Client: The target is a Brassica No apical meristem-associated C-terminal domain-containing protein.

Target sequence: MRPPGVKATKSRGKKTVDEENAMKKFETMWNIKQQDMAMKERLSKMRFLDSLVAKKEHLSDYEEALKQKFTKELLFN

Starting nanobody: QVQLQESGGGLVQAGGSLRLSCAASGSTISTGFVTWYRQAPGKQREWVATMTLSGSTSYASSVEGRFTLSRDNAKNTVYLQMNSLKPEDTAVYYCNLLTVVGEYWGQGTQVTVSS

Predicted starting complex, target first:
């Protein structure tokens, strides 16, 4: 958003400041949502890996591959 | 503020044992995965062992059968019992706590295994 010209009235200047504040508030809410989604994704991966580790005795070849994949993803960076 | 303090490192002869401790403050250690990594000079950091949220354990093939994780919730501490140590186990050992909200590292403790 481009502010009005350099000679904008107080009313127009106040409107531009109000729009800027609303955008900052929206950006803050959006960032919080993105952090929440990242945390939920991390929790899901942790729970899944935990379930595979807990089933040590009889993992299929596919489950063993997934265990290795998520071990590398979460723990090896 | 979450802090991890490793201890128990030192110099030991091959075939010997050490027990490393990772004591946590600012977070309950059972709320995350606790992982030991190690790094020898000039090498990349290596995953060693992980204790999951449920307390299940997984080990790198190079240490399985020799190293054992355990947890004492009353002391908020995870232990790594290292038996049958070899010169190739020589490294700085780092404790890591991975929770839903963050990842935290200790300062490291040196383990040196002489032949």
């Amino acid at each position: 958003m481009r502010p009005p010209g350099v000679k904008a009235t107080k009313s127009r200047g106040k409107k531009t400041v109000d729009e800027e504040n609303a955008m900052k508030k929206f950006e803050t809410m959006w960032n919080i949502k993105q952090q929440d989604m990242a945390m939920k994704e991390r929790l899901s991966k942790m729970r899944f890996l935990d379930s595979l580790v807990a089933k040590k005795e009889h993992l299929s070849d596919y489950e063993e591959a997934l265990k290795q994949k998520f071990t590398k993803e979460l723990l090896f960076n | 503020q979450v802090q991890l303090q490793e201890s128990g490192g030192g110099l030991v002869q091959a075939g010997g044992s050490l027990r490393l401790s990772c004591a946590a403050s600012g977070s309950t250690i059972s709320t995350g995965f606790v992982t030991w990594y190690r790094q020898a000079p000039g090498k990349q950091r290596e995953w060693v062992a992980t204790m999951t949220l449920s307390g299940s354990t997984s080990y790198a093939s190079s240490v399985e059968g020799r190293f054992t994780l355990s947890r004492d919730n009353a002391k908020n501490t995870v232990y790594l019992q290292m038996n049958s140590l070899k010169p190739e186990d020589t490294a700085v050992y780092y404790c890591n706590l991975l929770t839903v909200v963050g990842e935290y590292w200790g300062q490291g403790t040196q383990v040196t295994v002489s032949s």

Consultant: Every structure and binding outcome here is a prediction from a modelled interface, not a measurement.

Client: Numbering each chain sequentially, what happens with the binder changes Phe33→Trp and Val100→Gln? Phe33 in CDR1 rests against target Met46, Leu49 and Asp50, and Val100 in CDR3 against target Met39 and Leu43.

Consultant: This mutant scores below the starting design, which remains our reference. It cannot be placed reliably on the target, so there are no contacts to tell us which change is responsible.

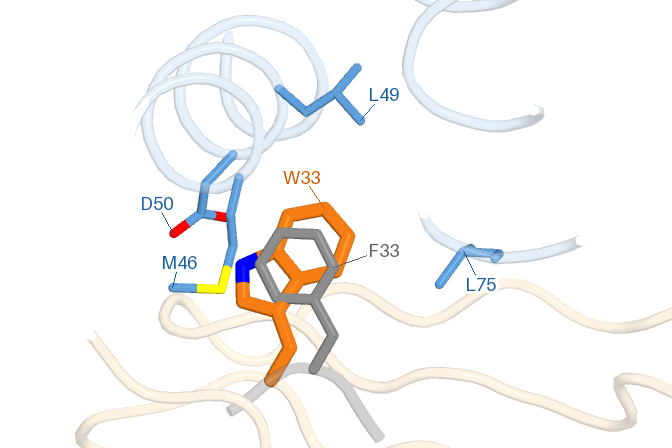
Phe33→Trp beside target Met46, Leu49, Asp50 and Leu75, with the old side chain gray, the new one orange and the target's residues blue. Only one of the repeated predictions is pictured each time, with dashes for its possible hydrogen bonds; the text counts only contacts that most of the models share.

Client: What about Thr52→Pro and Leu53→Phe in CDR2? Thr52 touches target Asp50 and Val53 and hydrogen-bonds to that aspartate, while Leu53 only grazes target Met46 and Asp50.

Consultant: The pair scores level with the reference and is not kept. Pro52 retains the packing without the hydrogen bond. Phe53 lies against target Leu43, Met46, Arg47 and Asp50, and its backbone bonds to the aspartate. A gain may be offsetting a loss.

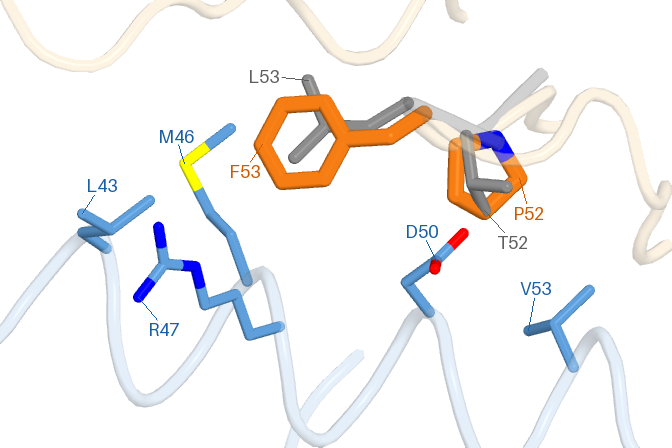
Thr52→Pro and Leu53→Phe beside target Leu43, Met46, Arg47, Asp50 and Val53.

Client: And Leu53→Met with Ser56→Ala? Leu53 has that glancing contact, and Ser56, also in CDR2, meets target Val53 and Ala54.

Consultant: That scores far above the reference and replaces it. Met53 settles against target Met46 and Arg47, with a backbone hydrogen bond to Asp50, while Ala56 keeps serine's neighbours. Flexible methionine may fit the helix better, and alanine may suit the nonpolar patch, but their contributions aren't separated.

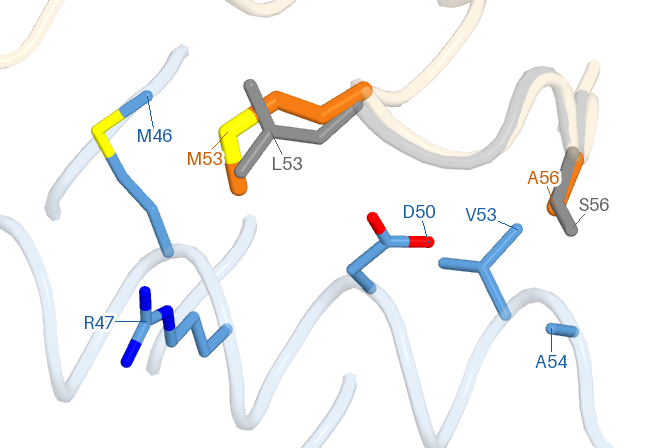
Leu53→Met and Ser56→Ala beside target Met46, Arg47, Asp50, Val53 and Ala54.

Client: Ser54 in CDR2 hydrogen-bonds to target Asp50 through both backbone and side chain. How does Ser54→Gly fare?

Consultant: It scores below the reference. Its backbone bond survives, but the hydroxyl's is gone, and binder Met53 loses its own bond to target Asp50. Serine probably both holds the carboxylate and steadies the loop.

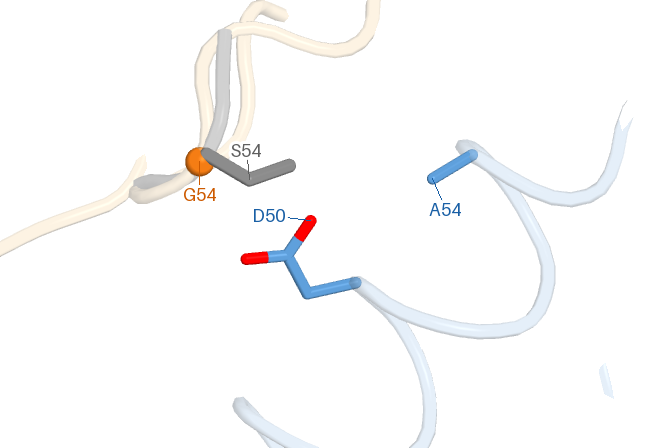
Ser54→Gly beside target Asp50 and Ala54.

Client: What of Met53→Tyr, where methionine touches target Met46 and Arg47 and bonds to Asp50?

Consultant: The mutant scores about the same, so methionine stays. Tyr53 contacts the same residues and hydrogen-bonds to the backbone of target Arg47. Extra packing appears elsewhere, but binder Ser54 loses its backbone bond to target Asp50, suggesting an even trade.

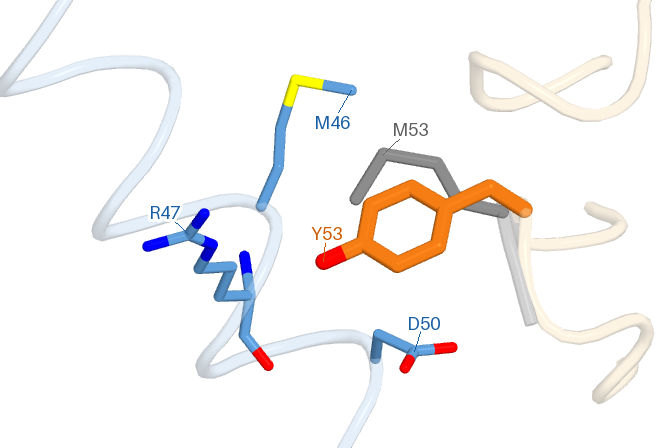
Met53→Tyr beside target Met46, Arg47 and Asp50.

Client: Suppose we combine Phe33→Ile and Leu98→Tyr. Phe33 covers target Met46, Leu49 and Asp50, and Leu98 in CDR3 currently touches target Leu74.

Consultant: Together they score far below the reference. Tyr98 hydrogen-bonds to target Arg42 and touches Met46, Leu74 and Leu75. Ile33 meets target Met46 and Leu75 but leaves Leu49 and Asp50, and binder Met53 loses its backbone bond. The missing ring may outweigh the new contacts, though either change could be at fault.

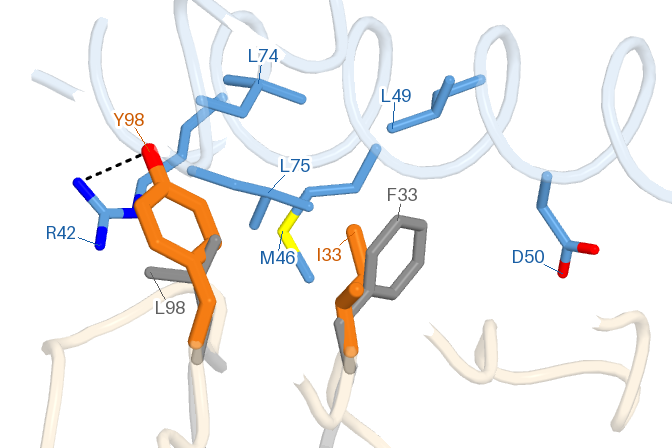
Phe33→Ile and Leu98→Tyr beside target Arg42, Met46, Leu49, Asp50, Leu74 and Leu75.

Client: Glu103 in CDR3 has no lasting contact with the target. What does Glu103→Arg do?

Consultant: It scores above the reference and is carried forward. Arg103 hydrogen-bonds to the backbone of target Leu74, and binder Leu98 gains contact with target Arg42 and Met46. Arginine's long reach to a backbone carbonyl seems to outweigh the cost of putting a positive charge near target Arg42.

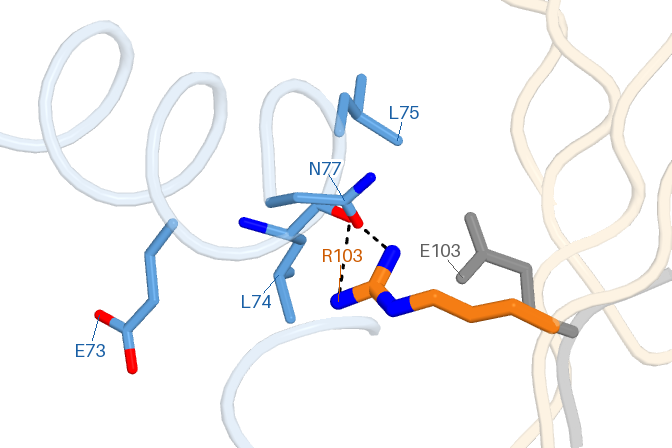
Glu103→Arg beside target Glu73, Leu74, Leu75 and Asn77.

Client: And Val100→Trp, with valine now resting on target Leu43?

Consultant: The score hardly moves, and valine stays. Trp100 still meets only target Leu43, so its bulk apparently adds little. Binder Leu98 loses contact with target Arg42, while binder Arg103 no longer sits close to that like charge.

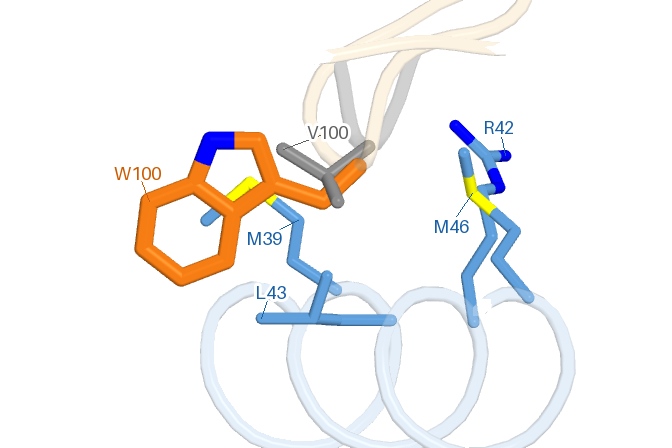
Val100→Trp beside target Met39, Arg42, Leu43 and Met46.

Client: How about Phe33→His alone? In this reference, the ring touches target Met46, Leu49, Asp50 and Leu75.

Consultant: Histidine scores far below phenylalanine. It touches target Met46 and bonds to its backbone but loses the other neighbours, and binder Leu98 parts from target Arg42. This largely greasy patch seems to need broad nonpolar coverage more than a hydrogen bond.

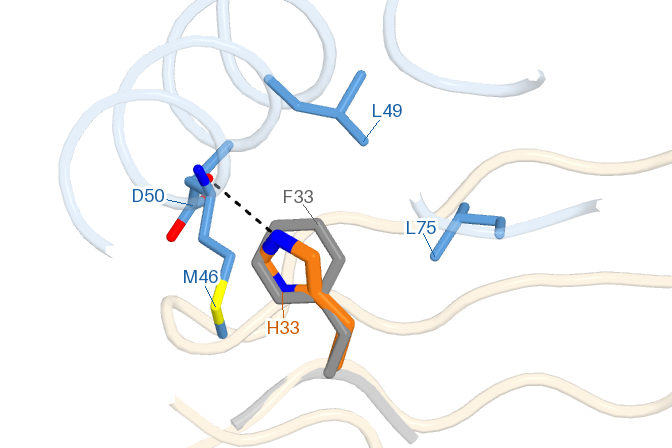
Phe33→His beside target Met46, Leu49, Asp50 and Leu75.

Client: Take Thr31→Asn with Met53→Ile. Thr31 in CDR1 makes no stable contact, while Met53 lies along target Met46 and Arg47 and bonds to Asp50.

Consultant: They score on a par with the reference, and neither is adopted. Asn31 stays unengaged, and Ile53 keeps only the backbone bond. That bond may matter more than methionine's particular packing.

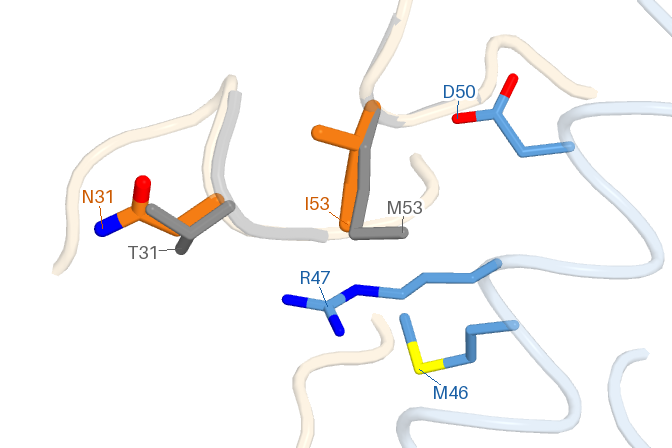
Thr31→Asn and Met53→Ile, shown with target Met46, Arg47 and Asp50.

Client: What about Thr52→Ile, given threonine's bond to target Asp50 and contact with Val53?

Consultant: This one scores far below the reference, and no dependable bound arrangement emerges. Isoleucine branches like threonine but is larger and lacks the hydroxyl, so crowding or the missing bond could be responsible.

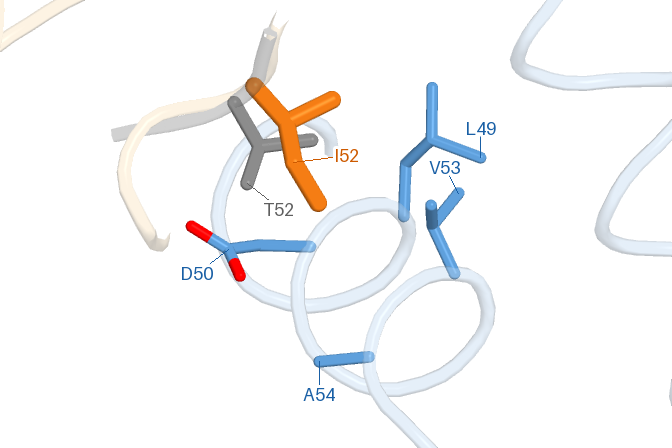
Thr52→Ile beside target Leu49, Asp50, Val53 and Ala54.

Client: And Thr52→Arg, replacing the same contacts with target Asp50 and Val53?

Consultant: It also scores far below, with its placement uncertain. Arginine could in principle pair with aspartate, but it is probably too long for this spot.

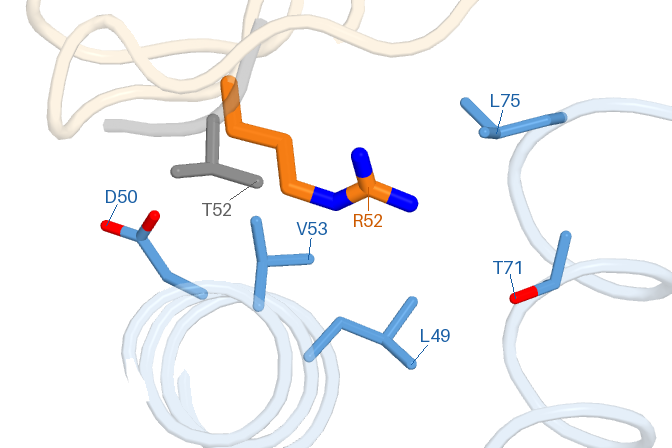
Thr52→Arg beside target Leu49, Asp50, Val53, Thr71 and Leu75.

Client: Gly102 in CDR3 just brushes target Arg42. What comes of Gly102→Ser?

Consultant: It scores level, so glycine remains. Serine's contact is just as faint, and its hydroxyl seems to find no partner.

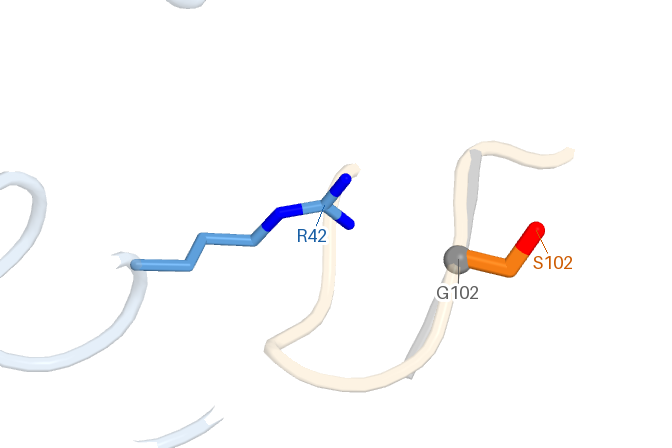
Gly102→Ser beside target Arg42.

Client: Consider Thr52→Ile with Ala56→Ser. Thr52 engages target Asp50 and Val53, and Ala56 sits against target Val53 and Ala54.

Consultant: The mutant scores far below the reference and has no trustworthy position on the target. Ile52 does that alone, so we learn little about Ser56.

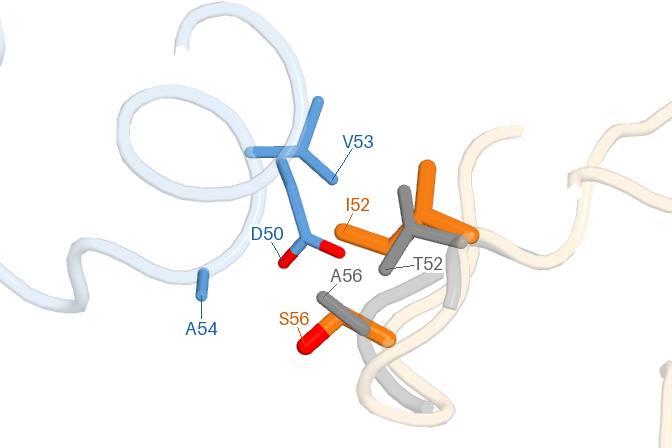
Thr52→Ile and Ala56→Ser beside target Asp50, Val53 and Ala54.

Client: What if Ala56→Ser comes with Phe33→Met? Alanine has those same neighbours, and the ring spans target Met46, Leu49, Asp50 and Leu75.

Consultant: That combination scores below the reference. Ser56 keeps alanine's contacts, and Met33 keeps all of phenylalanine's except target Leu75. Methionine may be a partial substitute for the ring, although serine's polarity could also cost something.

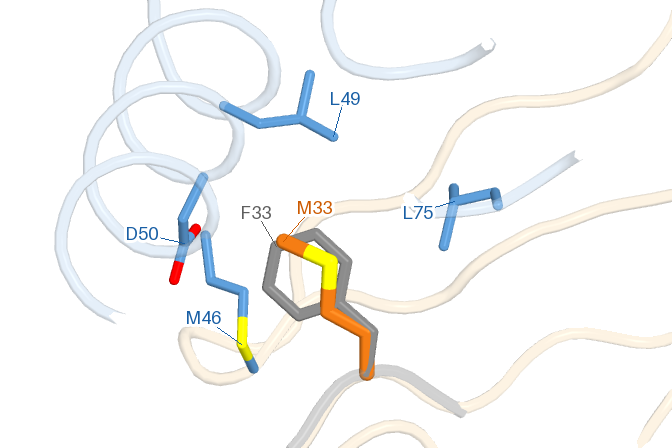
Phe33→Met beside target Met46, Leu49, Asp50 and Leu75.

Client: And Phe33→Pro with Thr99→Arg? Phe33 covers the same patch, and the backbone of Thr99 in CDR3 hydrogen-bonds to target Arg42.

Consultant: They score far below the reference. Arg99 preserves the backbone bond, but Pro33 only skims target Met46 and Leu75, and binder Leu98 loses target Arg42. Uncovering the patch is a likely cause, though the added charge may contribute.

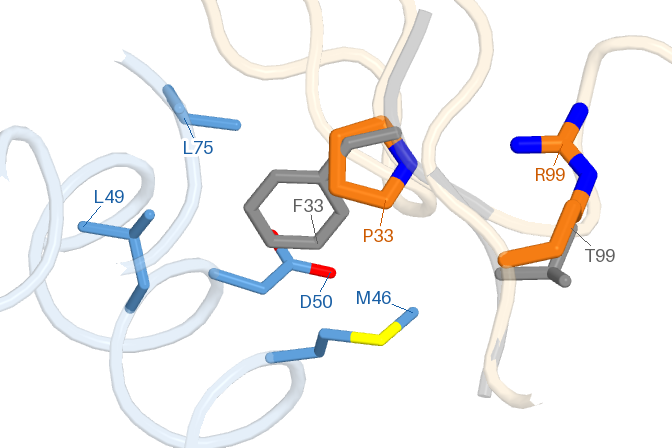
Phe33→Pro and Thr99→Arg beside target Met46, Leu49, Asp50 and Leu75.

Client: Gly32 in CDR1 is at the edge of contact with target Met46. How does Gly32→Ser compare?

Consultant: It scores much the same and is not retained. Ser32 remains marginal, and a new bond from binder Arg103 to the backbone of target Glu73 brings no evident benefit.

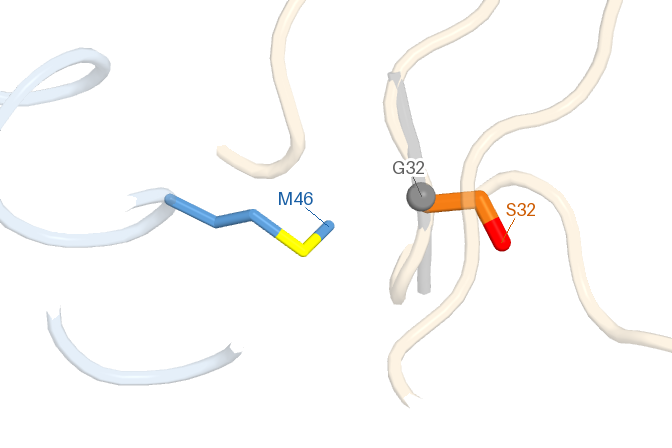
Gly32→Ser beside target Met46.

Client: What about Ser58→Leu with Val100→Pro? Ser58 in CDR2 grazes target Val53 and Lys67, and Val100 touches target Leu43.

Consultant: This pair scores above the reference and takes its place. Pro100 nestles against target Met39, Leu43 and Met46, while Leu58 only brushes target Val53, Lys67 and Thr71. Proline may shape the loop to this nonpolar surface, but neither change is assessed alone.

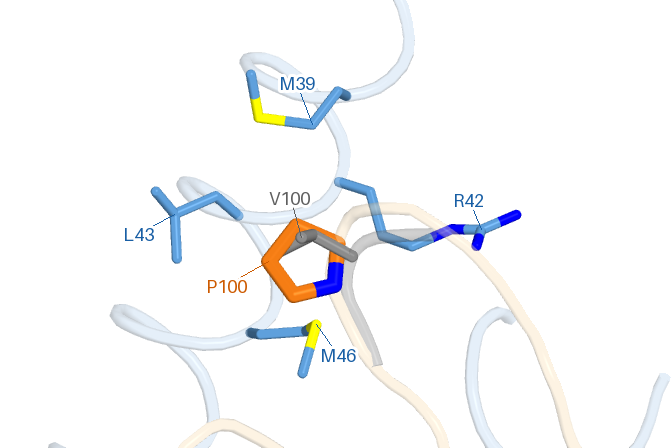
Val100→Pro beside target Met39, Arg42, Leu43 and Met46.

Client: And Thr52→Ile with Met53→Phe? Both old residues bond to target Asp50, with threonine touching target Val53 and methionine target Met46 and Arg47.

Consultant: The mutant scores below the reference. Ile52 keeps the packing but not the hydrogen bond, while Phe53 keeps its backbone bond and spreads over target Leu43, Met46, Arg47 and Asp50. Binder Ser54 loses its side-chain bond to the aspartate, and binder Phe33 loses target Leu49 and Asp50. Wider packing apparently cannot repay this disruption.

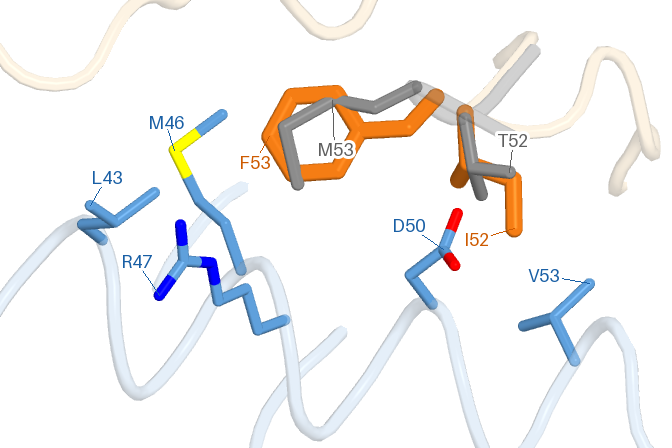
Thr52→Ile and Met53→Phe beside target Leu43, Met46, Arg47, Asp50 and Val53.

Client: Which design is best overall?

Consultant: The one carrying Leu53→Met, Ser56→Ala, Ser58→Leu, Val100→Pro and Glu103→Arg. It scores far above the start, and its interface is predicted with confidence.

Final sequence: QVQLQESGGGLVQAGGSLRLSCAASGSTISTGFVTWYRQAPGKQREWVATMTMSGATLYASSVEGRFTLSRDNAKNTVYLQMNSLKPEDTAVYYCNLLTPVGRYWGQGTQVTVSS

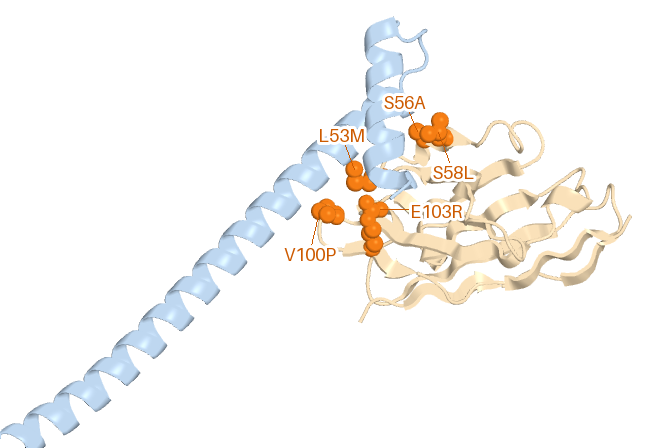
The final complex, with the target pale blue, the binder pale orange and the side chains that differ from the start as orange spheres.

Client: So what does this target want from a binder?

Consultant: The predictions favor nonpolar coverage of its helices, with hydrogen bonds gathered around target Asp50. On the binder, that means phenylalanine at 33, the small hydroxyl side chains of Thr52 and Ser54, and backbone bonds from 53 and 54. Position 53 tolerates several sizeable side chains, and methionine there does well alongside a small alanine at 56.

In CDR3, they favor nonpolar Leu98, Pro100 and Val101 against the target helix from Met39 to Met46, and Arg103 reaching the backbone of target Leu74. Proline's gain comes only in company with binder Leu58. Binder Thr99 bonds through its backbone to target Arg42, and binder Tyr37, Trp47 and Thr50 hold target Leu75 and Phe76, though those last binder positions are never varied.

The predictions argue against a polar or smaller residue at binder position 33, a bulky one at 52, and glycine at 54. Extra bulk at 100, or serine at 32 or 102, brings no predicted gain in binding.